A site that mixes greasy side chains with exposed backbone and polar loops poses a chemical problem: a binder has to cover the nonpolar surface without stranding polar groups away from water. Here that site belonged to a DUF1543 domain-containing protein from Prochlorococcaceae, and the design was a 66-residue minibinder.

Target sequence: MNLSLFIVVLGGRSLKSNIEIHDVRWVLGETIEDTFPELRKQWLGKKSGLHIDSYKCIKYIDGYQIIISKSNKVNLNSPKIEDLKLWFVNLGGYNPKKMYEEHEFTLVVAQKAIEAKKKAKINWETTLKNKHNDDYSGINYFEQVDDLHPIKIKNWEIKLIPDVQERSEKIIPDWYGYRRIDKF

Starting binder sequence: MDNENRRSFRYRGYSFLAFRLSNGDWYALIYDSDGDFYWRVHWPKREYDLNIAEVVRLAKEAFDAQ

Predicted starting complex, target first:
């Protein structure tokens, strides 16, 4: 079985919301379609109208390859060298010319939450530096970590294997658009 | 793509990839005959000052000591 980690942006409605609600989920599959049953199960809004806005298959982060294995006791001569985790970090900032708080999420590899926050902040600052846009300069004023989660998948282990090429993917979608997953 | 920072070799039916990262740490990744990841060995720069030949030897020794 050749499972991959997908990060998926979902959209839909809640009972009384005036606008669409969104959430970011992490799920396993060989293909994106394999993830649909679990995405429907995790969604807390109305089932009708549930859709994917974007997704990305996550393979390399911060110089580590992401490998999915079953959570069992096959851990023979595997001494604990580092307690590394893959972290989801959602950053927030304000542009005083706009009504919505702006958000950007990233993935980082780190041992501790405080290290993960620092790495995510550096990624954010690098993104702003490369834009050369007055609107983006406003985001520098709001270095907020709104959400921080170690990525964990029930019954599966995410292994972080050093990559000889030290690859690190930018979190940009493999696909984006509108794909209903509420009917199957 | 072998050089002073990287070497691929087979040993006792397993495939080894030994390499140094940009931070100076050394690793050996070990894969079984099916190509599945089996084990890794790590030599942090702060504790070790090694060259590729030493890492290859140490990786084989670590494997044999299992």
């Amino acid at each position: 079985m050749n499972l991959s980690l997908f990060i998926v942006v979902l959209g839909g409605r809640s009972l009384k919301s005036n606008i669409e609600i969104h959430d970011v989920r992490w799920v396993l599959g060989e293909t994106i379609e394999d993830t649909f049953p679990e995405l429907r199960k995790q969604w807390l809004g109305k089932k009708s109208g549930l859709h994917i806005d974007s997704y990305k298959c996550i393979k390399y982060i911060d110089g580590y390859q992401i490998i999915i294995s079953k959570s069992n006791k096959v851990n023979l001569n595997s001494p604990k060298i580092e307690d590394l985790k893959l972290w989801f970090v959602n950053l927030g900032g304000y542009n005083p010319k706009k009504m919505y708080e702006e958000h950007e999420f990233t993935l980082v590899v780190a041992q501790k939450a405080i290290e993960a926050k620092k790495k995510a902040k550096i990624n954010w600052e690098t993104t702003l530096k490369n834009k050369h846009n007055d609107d983006y300069s406003g985001i520098n004023y709001f270095e907020q970590v709104d959400d921080l989660h170690p990525i964990k998948i029930k019954n599966w282990e995410i292994k972080l294997i050093p990559d000889v090429q030290e690859r690190s993917e930018k979190i940009i979608p493999d696909w984006y658009g509108y794909r209903r997953i509420d009917k199957f | 793509m072998d050089n002073e920072n990287r070497r691929s070799f087979r040993y006792r039916g397993y495939s080894f990839l030994a390499f140094r990262l940009s931070n100076g740490d050394w690793y050996a990744l070990i894969y079984d005959s099916d190509g599945d990841f089996y084990w890794r060995v790590h030599w942090p720069k702060r504790e070790y000052d090694l060259n590729i030949a030493e890492v290859v030897r140490l990786a084989k020794e670590a494997f044999d000591a299992q």

All structures and outcomes were computed predictions, untested by experiment. Each step made one or more swaps in the best binder so far, called the baseline.

## Step 1: Phe37Ile and Arg40Phe

The binder's Phe37, in a loop, rested on the target's Ile161. Its Arg40, on strand 4, touched target Pro162 and hydrogen-bonded to the Leu160 backbone. Following Phe37Ile and Arg40Phe, predicted binding was enhanced, and both entered the baseline. The binder shifted, with Ile37 still on target Ile161 and Phe40 against Ile81, Ile161 and Pro162. Covering this nonpolar cluster may have outweighed the lost hydrogen bond, though neither swap was tested alone.

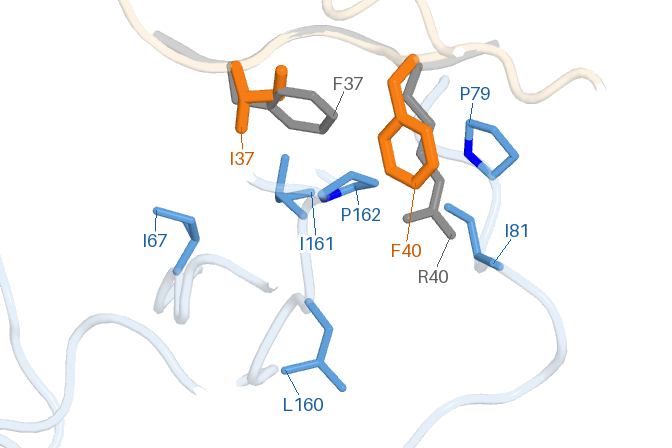
Arg40Phe and Phe37Ile, with old side chains gray, new ones orange, and target residues including Ile81, Ile161 and Pro162 blue. Here and below, any dashes link polar atoms that lie close in one sampled model; some don't hold up in repeat predictions, and the text doesn't count them.

## Step 2: Phe19Lys and Leu21Arg

On binder strand 2, Phe19 lay against the target's Pro162 and Val164, and Leu21 against its Glu166. Per the model, Phe19Lys with Leu21Arg probably lowered affinity, so the baseline stood. In a shifted pose, Lys19 hydrogen-bonded to the target backbone at Val164, and Arg21 at Asp62 and Gly63, while binder Arg46 formed a salt bridge with target Glu115. These polar gains apparently could not repay lost packing, including that of binder Leu29 and Ile37 on target Ile161.

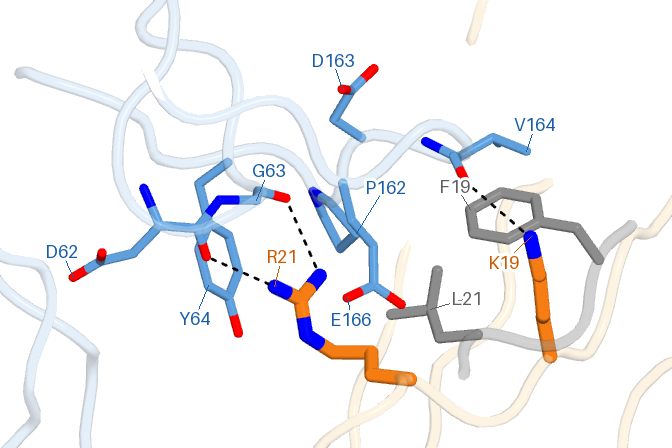
Leu21Arg and Phe19Lys near target Asp62, Gly63, Tyr64, Pro162, Val164 and Glu166.

## Step 3: Tyr38Arg

The binder's Tyr38, on strand 4, had no consistent target contact. The Tyr38Arg mutant was classed as neutral for predicted affinity and set aside. Arg38 only grazed target Val74, and binder Phe40 gained contact with target Asn75, seemingly too little to matter.

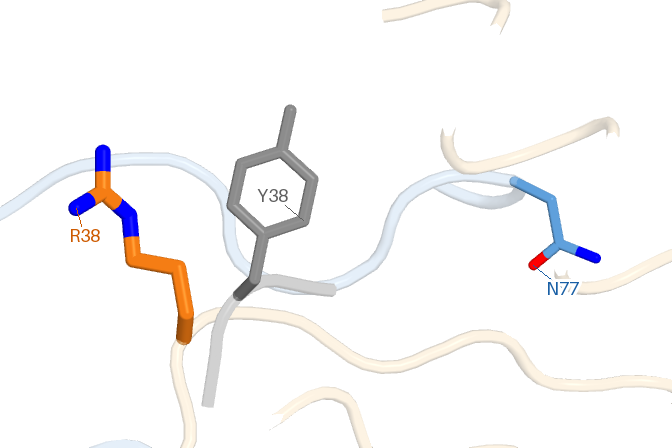
Tyr38Arg with target Asn77.

## Step 4: Phe19Tyr

Phe19Tyr added a hydroxyl to the binder ring that covered target Pro162 and Val164. The computed verdict was an impaired binder, and the swap was dropped. Tyr19 still touched target Val164 but traded packing on Pro162 for a hydrogen bond to its backbone, which suggested that nonpolar contact was worth more here.

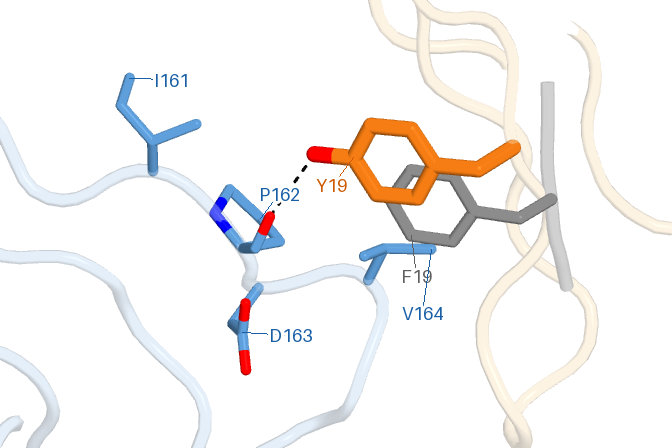
Phe19Tyr beside target Pro162 and Val164.

## Step 5: Phe19Trp and Phe40Val

Binder Phe19 met the target's Pro162 and Val164, while Phe40 met its Ile81, Ile161 and Pro162. Following Phe19Trp and Phe40Val, modelled binding was greatly reduced, and neither was kept. The binder could not be placed reliably, so contacts could not show whether the larger ring or the smaller side chain was responsible.

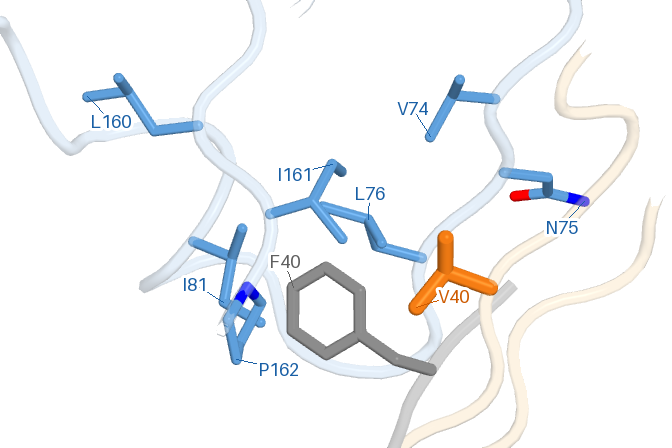
Phe40Val among target Ile81, Ile161 and Pro162.

## Step 6: Phe19Pro

Phe19Pro took the binder's aromatic ring off target Pro162 and Val164. According to the model, it probably lowered affinity sharply, and Phe19 stayed. No dependable pose emerged. Proline offers less surface and lacks a backbone amide hydrogen, so it may have disturbed both the packing and the strand.

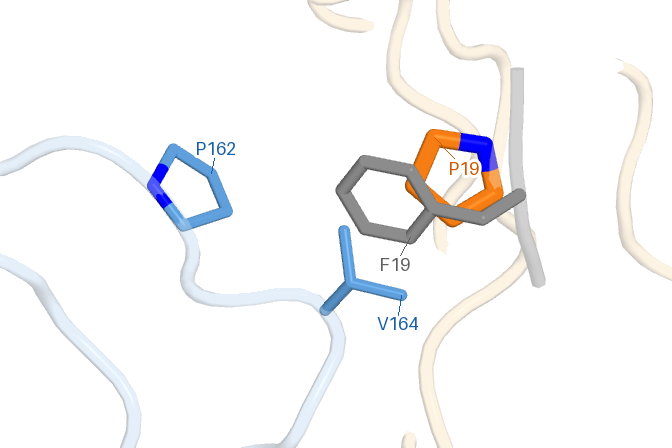
Phe19Pro next to target Pro162 and Val164.

## Step 7: Leu17Ile

In this baseline, the binder's Leu17, on strand 2, made no lasting target contact. Leu17Ile was classed as affinity-neutral in the prediction and was not adopted. Ile17 leaned on target Val164, perhaps adding little because binder Phe19 already covered that residue.

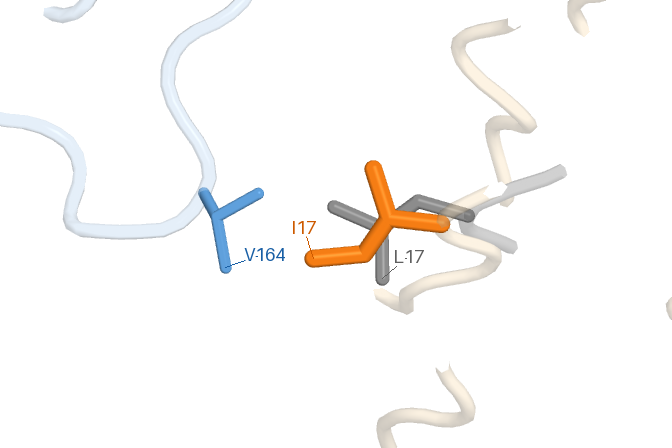
Leu17Ile beside target Val164.

## Step 8: Ser22Tyr

Ser22, in a binder loop, hydrogen-bonded to target Glu166 through both backbone and side chain. For Ser22Tyr, the predicted verdict was a severely impaired binder, and serine remained. The model found no trustworthy pose, possibly because the bulky ring could not fit where serine had bonded.

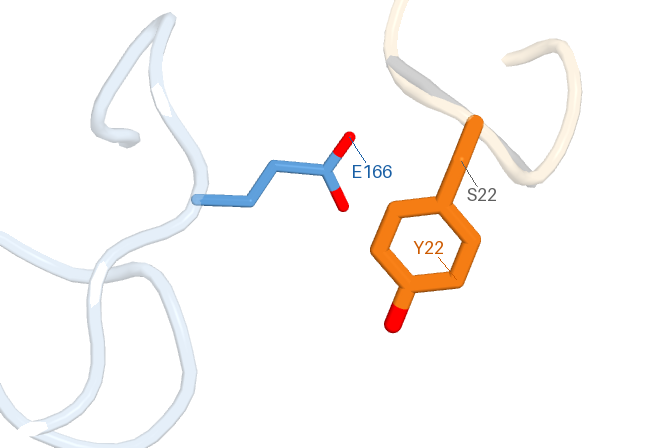
Ser22Tyr laid onto the earlier design's pose, with target Glu166.

## Step 9: Phe19Val

Phe19Val put a small, branched side chain where the binder's ring had met target Pro162 and Val164. After this swap, predicted binding fell steeply, and the baseline held. The binder's placement became uncertain. Valine suits strands and is nonpolar, so the likely shortfall was reach or shape.

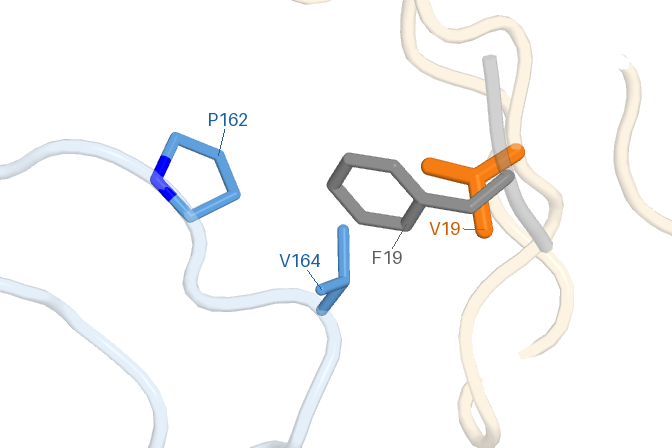
Phe19Val with target Pro162 and Val164.

## Step 10: Phe19Lys

Phe19Lys, now alone, replaced the binder's ring on target Pro162 and Val164 with a flexible, charged chain. Per the model, it probably cost a great deal of affinity, and it was discarded. No reliable pose remained, consistent with a charge being ill suited to this nonpolar patch. The milder loss in step 2 suggested that Leu21Arg had partly compensated.

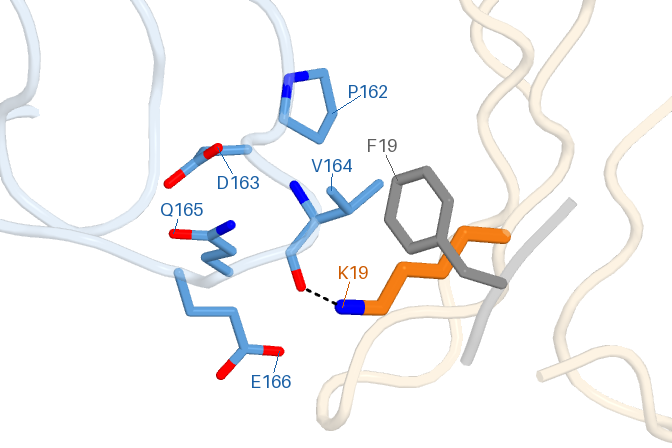
Phe19Lys along target Pro162 through Glu166.

## Step 11: Phe40Met

The binder's Phe40 sat against target Ile81, Ile161 and Pro162. The Phe40Met mutant was predicted to be affinity-enhancing and became the baseline. Met40 kept target Ile81 and Pro162, while both it and binder Ile37 lost touch with Ile161. The contacts alone did not explain the gain, though flexible methionine may have fitted more easily than a rigid ring.

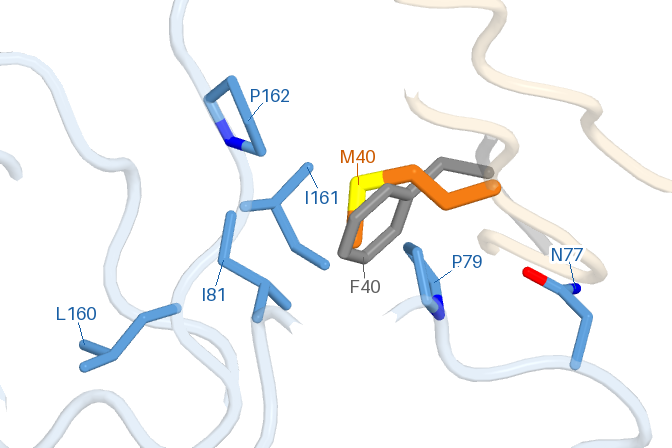
Phe40Met among target Ile81, Ile161 and Pro162.

## Step 12: Tyr27Asn

Tyr27, on binder strand 3, lay across target Ile81 and Pro162. The computed verdict on Tyr27Asn was a much poorer binder, so tyrosine stayed. Asn27 reached only Pro162. New contacts from binder Ile37 to target Ile161 and binder Val41 to target Asn77 apparently could not replace the ring's broad surface.

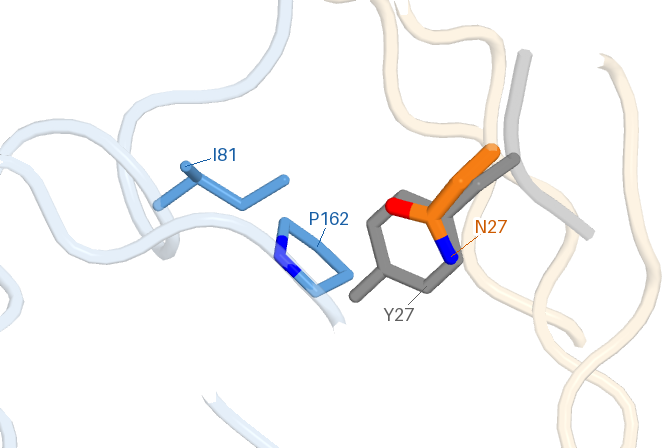
Tyr27Asn near target Ile81 and Pro162.

## Step 13: Leu29Ser

The binder's Leu29, also on strand 3, pressed against target Ile161. Following Leu29Ser, expected binding was heavily reduced, and the swap was dropped. Ser29 scarcely reached Ile161, probably being too short and polar to shield it.

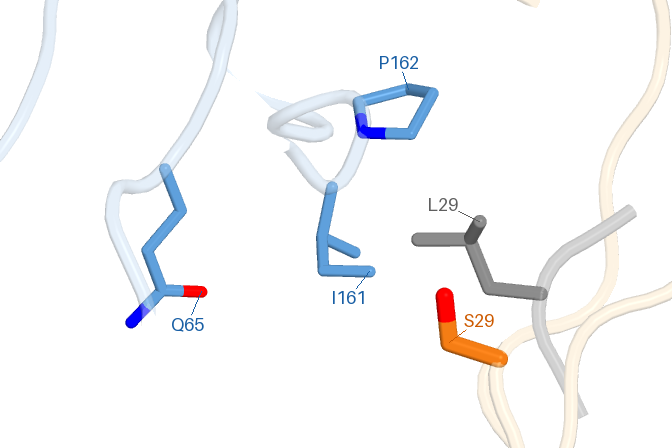
Leu29Ser with target Gln65, Ile161 and Pro162.

## Step 14: Phe19Trp

Phe19Trp, this time by itself, enlarged the binder ring on target Pro162 and Val164. The model indicated that it probably lowered affinity drastically, and Phe19 was retained. No convincing pose was found. Aromatic character was apparently insufficient, perhaps because tryptophan was too large.

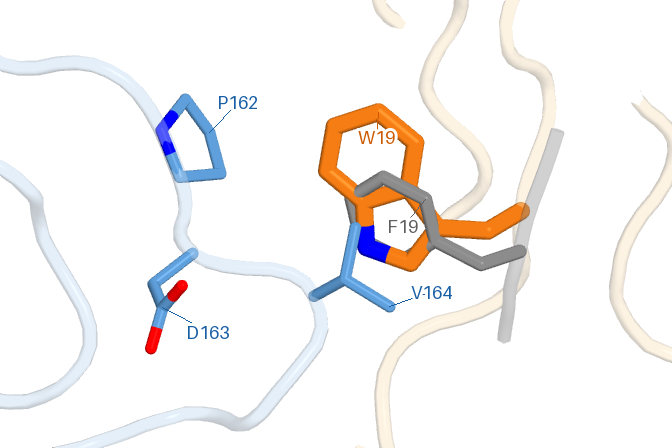
Phe19Trp beside target Pro162, Asp163 and Val164.

## Step 15: Ser22Asn and Tyr38Met

Binder Ser22 hydrogen-bonded to target Glu166, and binder Tyr38 now brushed target Asn75. The mutant carrying Ser22Asn and Tyr38Met was classed as neutral for computed affinity and was not kept. Asn22 preserved the hydrogen bonding and also nestled against Glu166, Met38 merely brushed Asn75, and binder Ile37 regained target Ile161. A compact polar residue seemed able to stand in for serine.

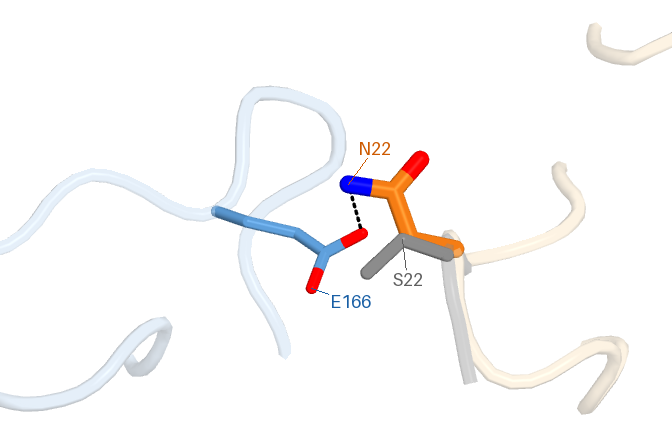
Ser22Asn next to target Glu166.

## Step 16: Leu29Lys and Gln66His

Binder Leu29 rested on target Ile161, whereas Gln66, at the binder's end, had no stable target contact. For Leu29Lys with Gln66His, the predicted verdict was a greatly impaired binder, and both were discarded. The pose was unresolved. A charge beside Ile161 was a plausible cause, given step 13, but neither swap was isolated.

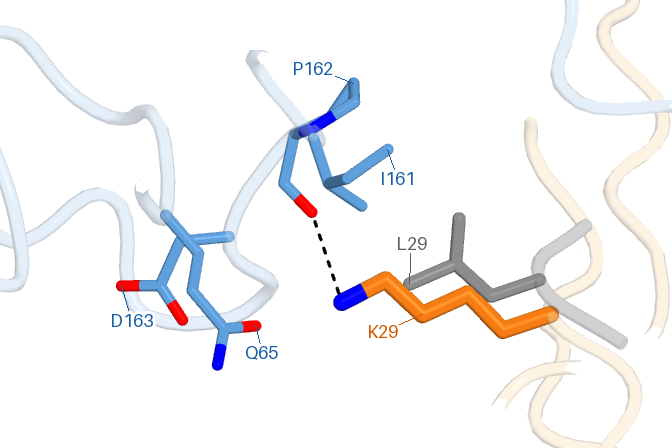
Leu29Lys near target Gln65, Ile161 and Asp163.

## Step 17: Tyr38Arg

Tyr38Arg was tried again, now in the Met40 baseline, where binder Tyr38 lightly touched target Asn75. Following the swap, predicted binding was enhanced, and it was kept. Arg38 only skimmed target Lys73 and Val74, while binder Ile37 returned to target Ile161. The benefit may have been indirect, although the same contact had returned in step 15 without a gain.

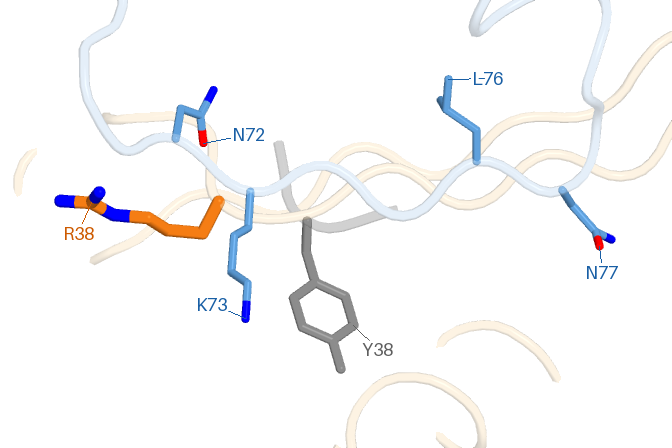
Tyr38Arg with target Asn72, Lys73, Leu76 and Asn77.

## What the predictions favored

The best design came from step 17, carried Phe37Ile, Tyr38Arg and Arg40Met, and was predicted to bind far better than the start, with a confidently modelled interface.

Final binder sequence: MDNENRRSFRYRGYSFLAFRLSNGDWYALIYDSDGDIRWMVHWPKREYDLNIAEVVRLAKEAFDAQ

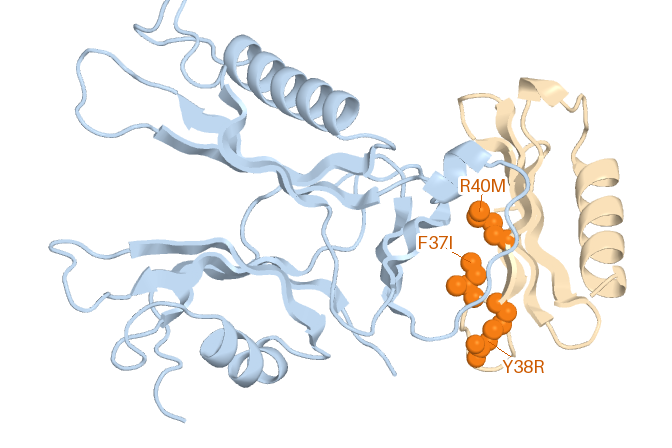
The final complex, with the target pale blue, the binder pale orange, and side chains that differ from the start as orange spheres.

The predictions favored well-fitted nonpolar cover for the target's Ile81, Ile161, Pro162 and Val164. On the binder, that meant phenylalanine at 19, a broad ring such as tyrosine at 27, aliphatic side chains at 29 and 37, and methionine at 40. Position 22 called for a small hydrogen-bonding partner for target Glu166. Arginine at 38 helped only once Met40 was present, so a neutral swap could be worth revisiting after a neighbor changed.

The predictions disfavored bulk at binder position 22, small polar residues at 27 or 29, and every replacement tried for Phe19, even its aromatic relatives.